Antibody contacts on an acyl carrier protein from Thiocapsa

How can an antibody cover a surface where oily side chains sit among threonines, amides and glutamates? Burying the nonpolar groups is favorable, but polar groups that lose their water need new partners. This is the problem posed by a site of helices and loops on the Thiocapsa acyl carrier protein. Every structure and binding outcome here is computed, not measured.

Target: MIKAVNIDTLSACIKELFPDAADVIIGSETLLDDIPGWDSMSAVNLQTYLATAFGVTTPEEMLSSETSVGEIIEQIRNG

Starting antibody Fv: VH: QVQLKQSGPGLVQPSQSLSITCTVSGFSITRDLVHWVRQSPGKGLEWLGVILGDGSTGYNTPFTSRLSINKDNSKSQVFFKMNSLQSNDTAIYYCARQEVNPEDLRYYWGQGTLVTVSA VL: DILLTQSPVILSVSPGERVSFSCRASQSVLFLLHWYQQRTNGSPRLLIKYIDELASGIPSRFSGSGSGTDFTLSINSVESEDIADYYCQQAFLLPWTFGAGTKLELK

The two are predicted to dock like this:
Amino acid sequence: MIKAVNIDTLSACIKELFPDAADVIIGSETLLDDIPGWDSMSAVNLQTYLATAFGVTTPEEMLSSETSVGEIIEQIRNG
Amino acid sequence: QVQLKQSGPGLVQPSQSLSITCTVSGFSITRDLVHWVRQSPGKGLEWLGVILGDGSTGYNTPFTSRLSINKDNSKSQVFFKMNSLQSNDTAIYYCARQEVNPEDLRYYWGQGTLVTVSA
Amino acid sequence: DILLTQSPVILSVSPGERVSFSCRASQSVLFLLHWYQQRTNGSPRLLIKYIDELASGIPSRFSGSGSGTDFTLSINSVESEDIADYYCQQAFLLPWTFGAGTKLELK
């Protein structure tokens, strides 16, 4: 079952992937580097999760520390 | 007609390296993920690592120093190499392709490669 | 790593009986819990994906259920071809982790 992605569903996903971010308010302008616990393995984990849960790919250059959550949503919506 | 065929040696001496090639027929591997999993009597099914469509890799922590996964998109081949094998690395090694598909989740498993590390 | 605990280790049943397999996760895996069948000398075969969705080609006698950390695979009328090992797997976090398996055998 493939789920629609939006700020609410991606924010919930990030909080499950990064327990130290449970109390962080995540909006479309939140950068990946602002998420507590983000590291180089985090990009592979997120890419794999997105492929499994949403059936989409994300280029590795889109998952840098400077990438915002909103930019990820736009990439997923465009396929 | 998606098939993953695995090749590689069956008997390995201690401290030697293991190389397995997983060949994917019927389509390209530019989008999909290829996971590697082994199965042994002592540890059961154990995830080893993954290579993504863009070539990024992730490895299970115990293997980060001795495992490398690479691929050749033009040949639809994924290469698994693990160094410094010991007897407890004896297992059946599988490649598993995860299709990236917004409509459904599909995994395709290779036939497995039995690897025996002599005592 | 997320620990998956399967029980029991062995299920012995008569043909036609209903059987259930248990899997408990050490933390939530959301909906990303899958079940595999493995026959002797075979590769793992995906049976159930996302807790309760039948994989392509899987007979309707198989079903999955659960939520949170407790999950169940069921066969409502066991057939001889169902003799195999059964594994749960979480695909929420890398590394993927698998249960130790439950062996199904016929009496």

H: and L: mark the antibody's heavy and light chains, target residues have no prefix, and numbering is sequential along each chain. Each mutant is made from and compared with the baseline, the best design so far, and its changes are kept only if it is predicted to do better.

Does Q to E at position H:98 disrupt association with the target? Yes, severe disruption is predicted. H:Q98, in CDR-H3, hydrogen bonds to T52, while the mutant has no reliable docked structure. Glutamate is similar in shape but cannot donate a hydrogen bond, and its charge is probably costly to bury.

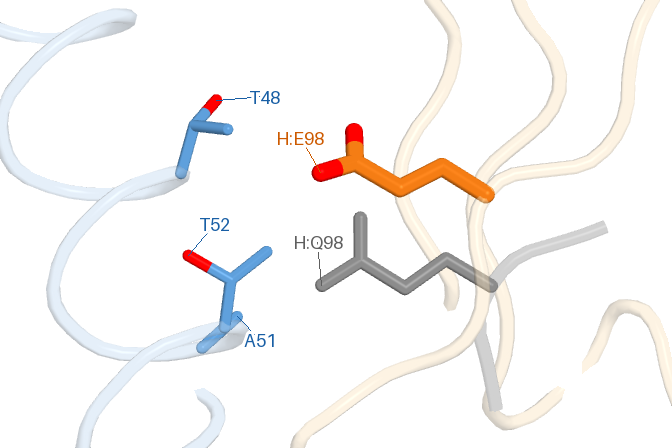
Q to E at position H:98 near T48, A51 and T52, with the old side chain gray, the new one orange and target residues blue. Here and below, any dashes link polar atoms that lie close in one sampled model; only those that persist from model to model count as bonds in the text.

Is R to K at position H:31 affinity-enhancing, affinity-reducing or neutral? It is predicted to be neutral. This CDR-H1 arginine rests against T57, which lysine only grazes, and L:E53 stops packing on M1. Neither contact seems essential.

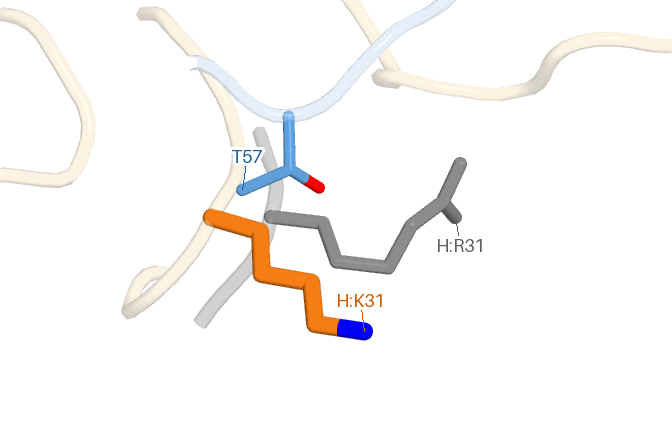
R to K at position H:31, beside T57.

Do Y to L at position L:50, E to S at L:53 and L to N at L:94 make a stronger binder? No, the prediction is about equivalent. In CDR-L2, the hydrogen bonds to the M1 and T52 backbones go, along with most packing on M1. In CDR-L3, L:N94 gives up leucine's packing on M41 and V44 but hydrogen bonds to N45 and T48, while H:L105 gains contact with T52. These gains may offset the losses.

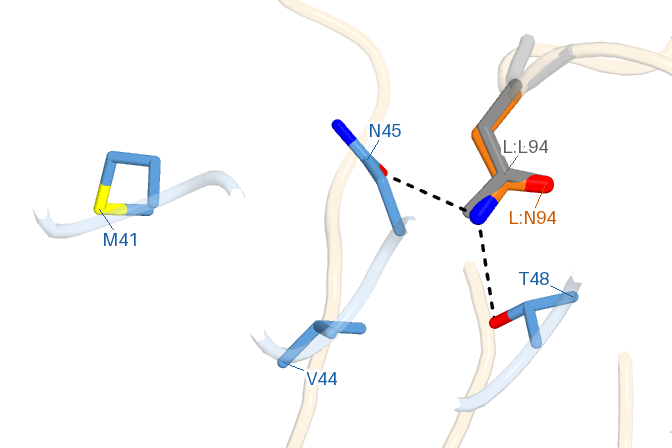
L to N at position L:94, with M41, V44, N45 and T48.

Which binds more strongly, the baseline or a mutant with V to E at position H:100, Y to H at L:50 and L to H at L:94? The baseline is predicted to, and the mutant cannot be placed with confidence. H:V100 normally packs on the G55 to T57 loop, where a charge may be unwelcome, but either histidine could also be responsible.

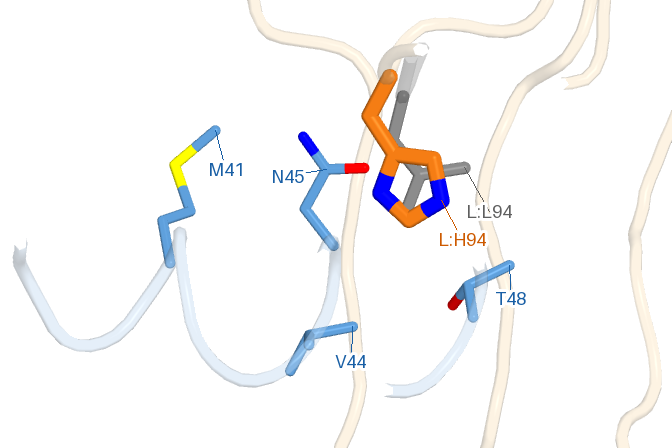
L to H at position L:94, with M41, V44, N45 and T48.

Do D to L at position H:104, F to Y at L:92 and L to F at L:94 disrupt association? Yes, heavily in the prediction, which yields no dependable pose. In the baseline H:D104 only brushes I2, whereas L:F92 packs on E16 and Y49, and L:L94 lies against the helix from M41 to T48. Added bulk in CDR-L3 may cause crowding, though no change is isolated.

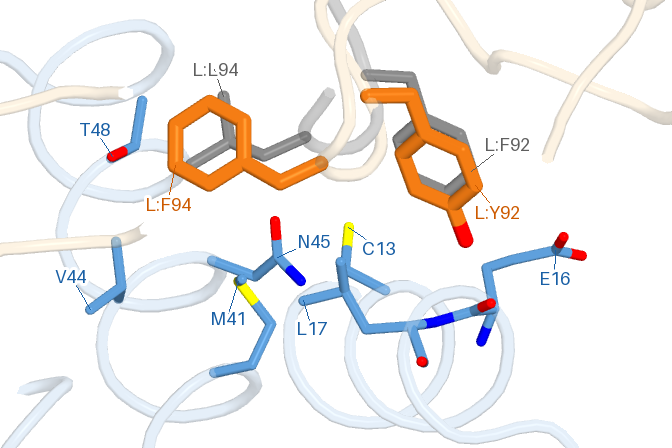
L to F at position L:94 and F to Y at L:92, near E16, L17, M41, V44, N45 and T48.

How should K in place of L at position H:52 be classified? It is predicted to be strongly affinity-reducing. The CDR-H2 leucine packs on Q47, and with lysine no convincing complex forms. The spot, close to V44, probably needs nonpolar cover and cannot accommodate a charge.

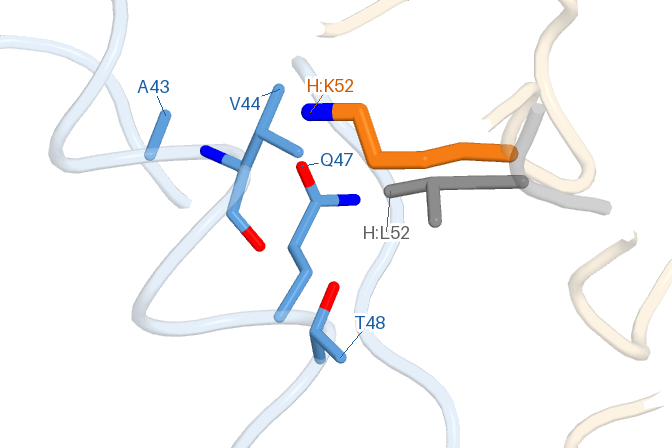
L to K at position H:52, overlaid near A43, V44, Q47 and T48.

Does Y to L at position H:107 give a stronger binder? No, predicted binding is about the same. The tyrosine scarcely reaches T52 and leucine makes no lasting contact, so this CDR-H3 position appears peripheral. L:Y50 also stops packing on M1, at no evident cost.

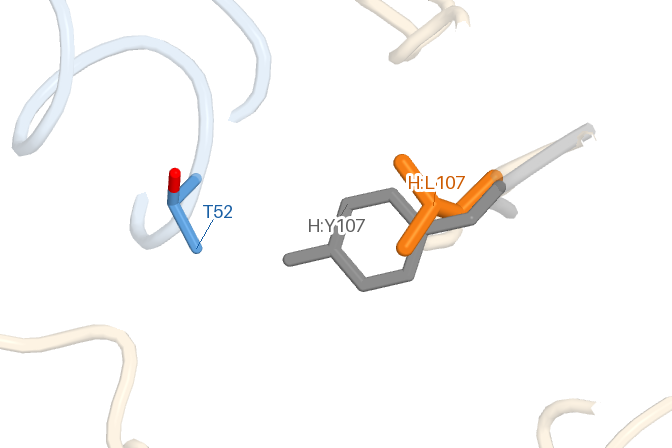
Y to L at position H:107, near T52.

Rank L to R at position L:30 against the baseline: which binds more strongly? The mutant is predicted to, and it becomes the baseline. This CDR-L1 leucine only skims Y49, whereas arginine lies along E16 and forms a salt bridge with it, a likely source of the gain. Elsewhere, H:D54 and H:S56 lose their hydrogen bonds to E60, but H:D54 also escapes that residue's like charge and packs on M62.

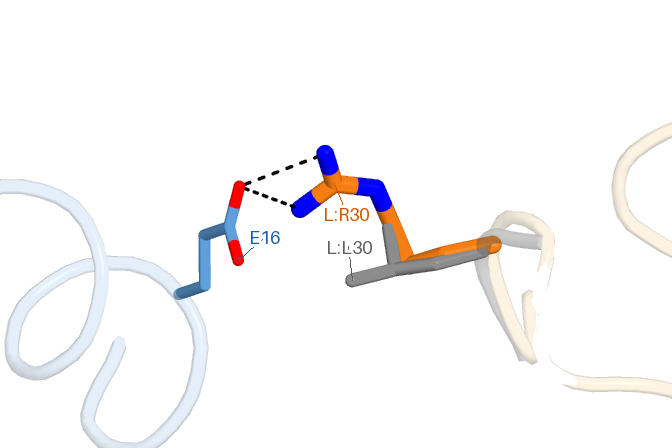
L to R at position L:30, beside E16.

Does G to F at position H:58 disrupt association? Yes, it is predicted to weaken. The CDR-H2 glycine sits just within reach of M41 and V44, but the new ring lands on T48 and Y49 in a shifted pose. L:L94 loses its packing on V44 and N45, and H:D54 leaves M62. In these surroundings the ring seems to fit only by displacing other contacts.

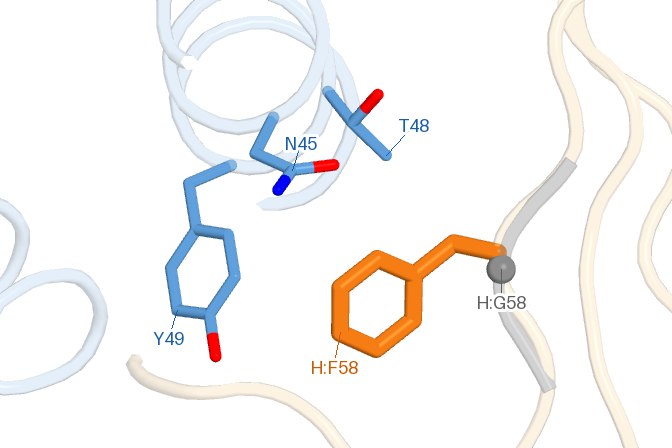
G to F at position H:58, with N45, T48 and Y49.

How would you classify G to F at position H:58 together with F to L at L:92 and L to T at L:94? The set is predicted to be sharply affinity-reducing, with no trustworthy pose. Smaller CDR-L3 residues may cover Y49 and the M41 to T48 stretch less well, but their effect cannot be separated from that of H:F58.

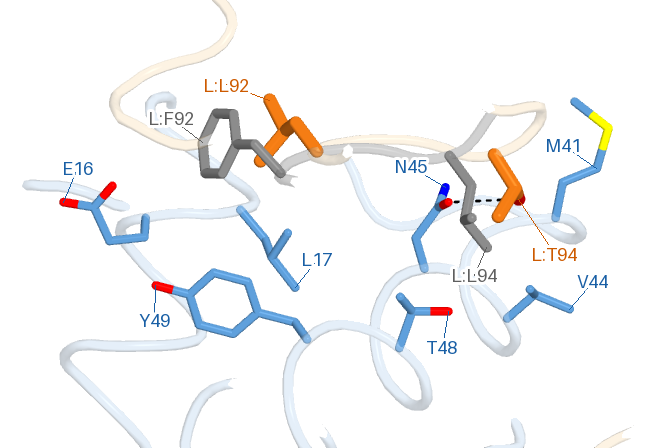
L to T at position L:94 and F to L at L:92, near E16, L17, M41, V44, N45, T48 and Y49.

Do L to F at position H:52, G to F at H:58 and Y to F at L:50 make a stronger binder? Yes, it is predicted to be stronger, and all three changes enter the baseline. H:F52 keeps leucine's contacts with V44 and Q47, and H:F58 now packs on M41 and V44. L:F50 trades a hydrogen bond to the T52 backbone for packing on M1, I2 and T52. H:D54 and L:R30 gain bonds to the backbones of E60 and E16, respectively, although some packing on T48, N45 and M62 is lost. Since H:F58 alone is unfavorable, its value apparently depends on one or both companions.

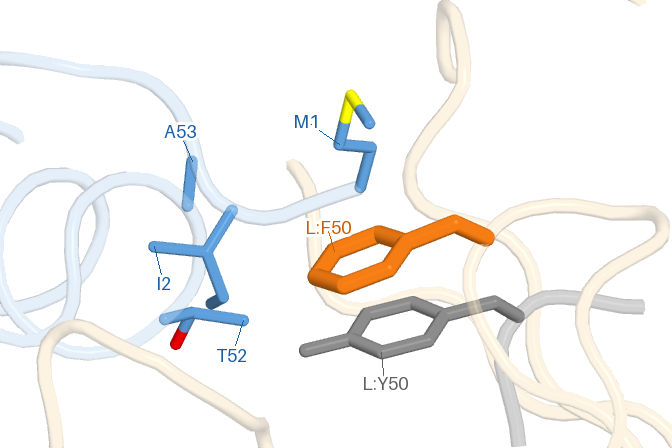
Y to F at position L:50, with M1, I2, T52 and A53.

Which binds more strongly, the baseline or the mutant with L to V at position H:105? The model favors the baseline. In CDR-H3, valine retains leucine's contact with T52 and adds M1, and H:V100 picks up G55, but L:F50 loses I2. That exchange does not clearly explain the decline.

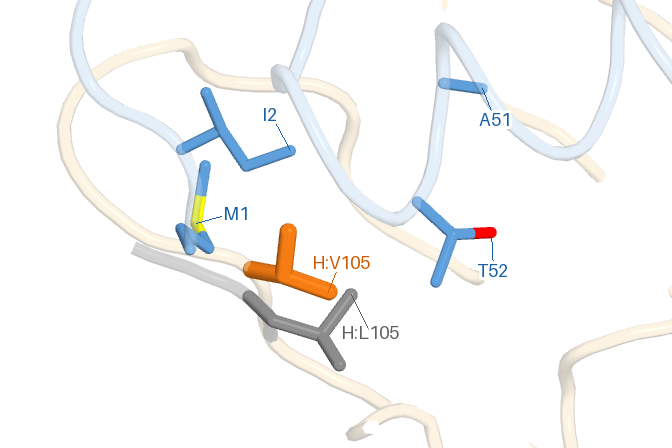
L to V at position H:105, with M1, I2, A51 and T52.

Does L to F at position H:33 disrupt association? Yes, the predicted loss is large. Both side chains pack on A51 from CDR-H1, and the only contact lost is that of L:F50 with M1. The ring may be too bulky here, but the contacts alone do not account for so steep a drop.

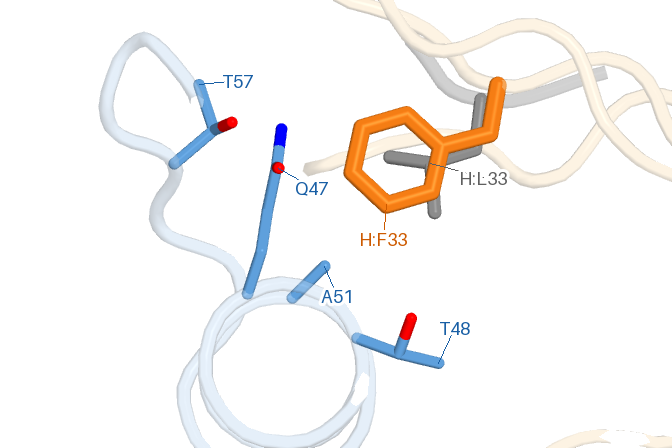
L to F at position H:33, with Q47, T48, A51 and T57.

Is the combination of F to Q at position H:58, V to M at H:100 and F to V at L:31 enhancing, reducing or neutral? It is predicted to reduce affinity greatly, and its placement is uncertain. The baseline has H:F58 on M41 and V44, H:V100 on V56 and T57, and L:F31 on K3 and A53. Removing two rings and lengthening the valine could spoil any of these patches.

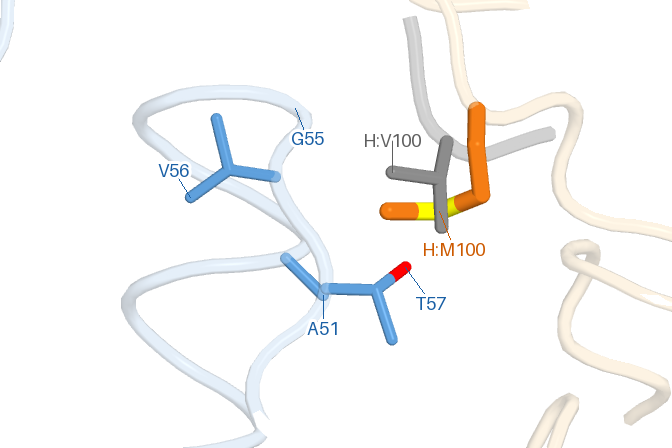
V to M at position H:100, with A51, G55, V56 and T57.

Does D to N at position H:54 give a stronger binder? No, it is predicted to be far weaker. The CDR-H2 aspartate packs on P59 and hydrogen bonds to the E60 backbone, while asparagine makes only glancing contact with P59, E60 and E61. L:R30 also loses its backbone bond to E16. A carboxylate accepts hydrogen bonds more strongly than an amide, which may matter more here than the neighboring acidic side chains.

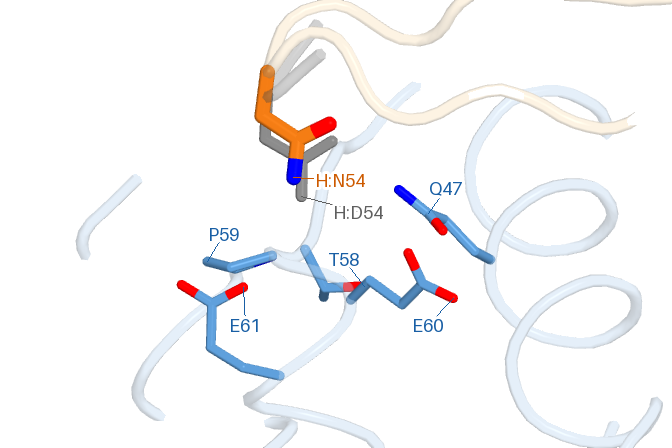
D to N at position H:54, with Q47, T58, P59, E60 and E61.

The best design carries L:R30, L:F50, H:F52 and H:F58. It is predicted to bind far better than the starting antibody, with moderate confidence in the modelled interface.

Final design: VH: QVQLKQSGPGLVQPSQSLSITCTVSGFSITRDLVHWVRQSPGKGLEWLGVIFGDGSTFYNTPFTSRLSINKDNSKSQVFFKMNSLQSNDTAIYYCARQEVNPEDLRYYWGQGTLVTVSA VL: DILLTQSPVILSVSPGERVSFSCRASQSVRFLLHWYQQRTNGSPRLLIKFIDELASGIPSRFSGSGSGTDFTLSINSVESEDIADYYCQQAFLLPWTFGAGTKLELK

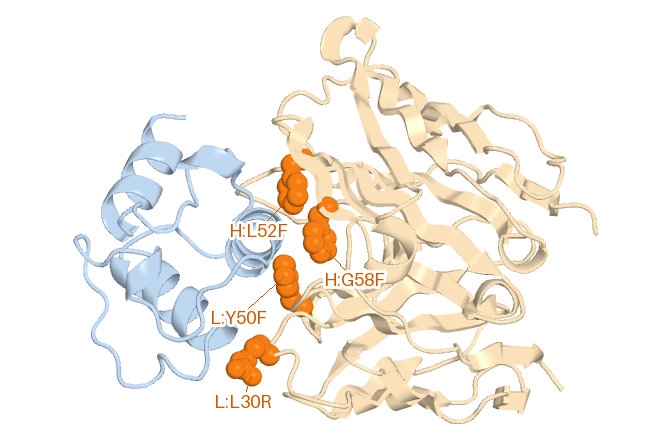
The final complex, with the target pale blue, the antibody pale orange and side chains that differ from the start as orange spheres.

The predictions favor nonpolar cover held by well-placed polar contacts. They support phenylalanines at H:52, H:58 and L:50 as a set, covering M41, V44, Q47 and T52 and the target's N-terminus, with leucine at H:33 against A51 and at H:105 against T52. The polar preferences are arginine at L:30 for E16, glutamine at H:98 for T52, and aspartate at H:54 for the E60 backbone. H:V100, L:F31, L:F92 and L:L94 complete the packing, though none is tested alone, while H:31 and H:107 tolerate the changes tried. The predictions argue against lysine at H:52, glutamate at H:98, asparagine at H:54, a ring at H:33, valine at H:105, and phenylalanine at H:58 introduced by itself.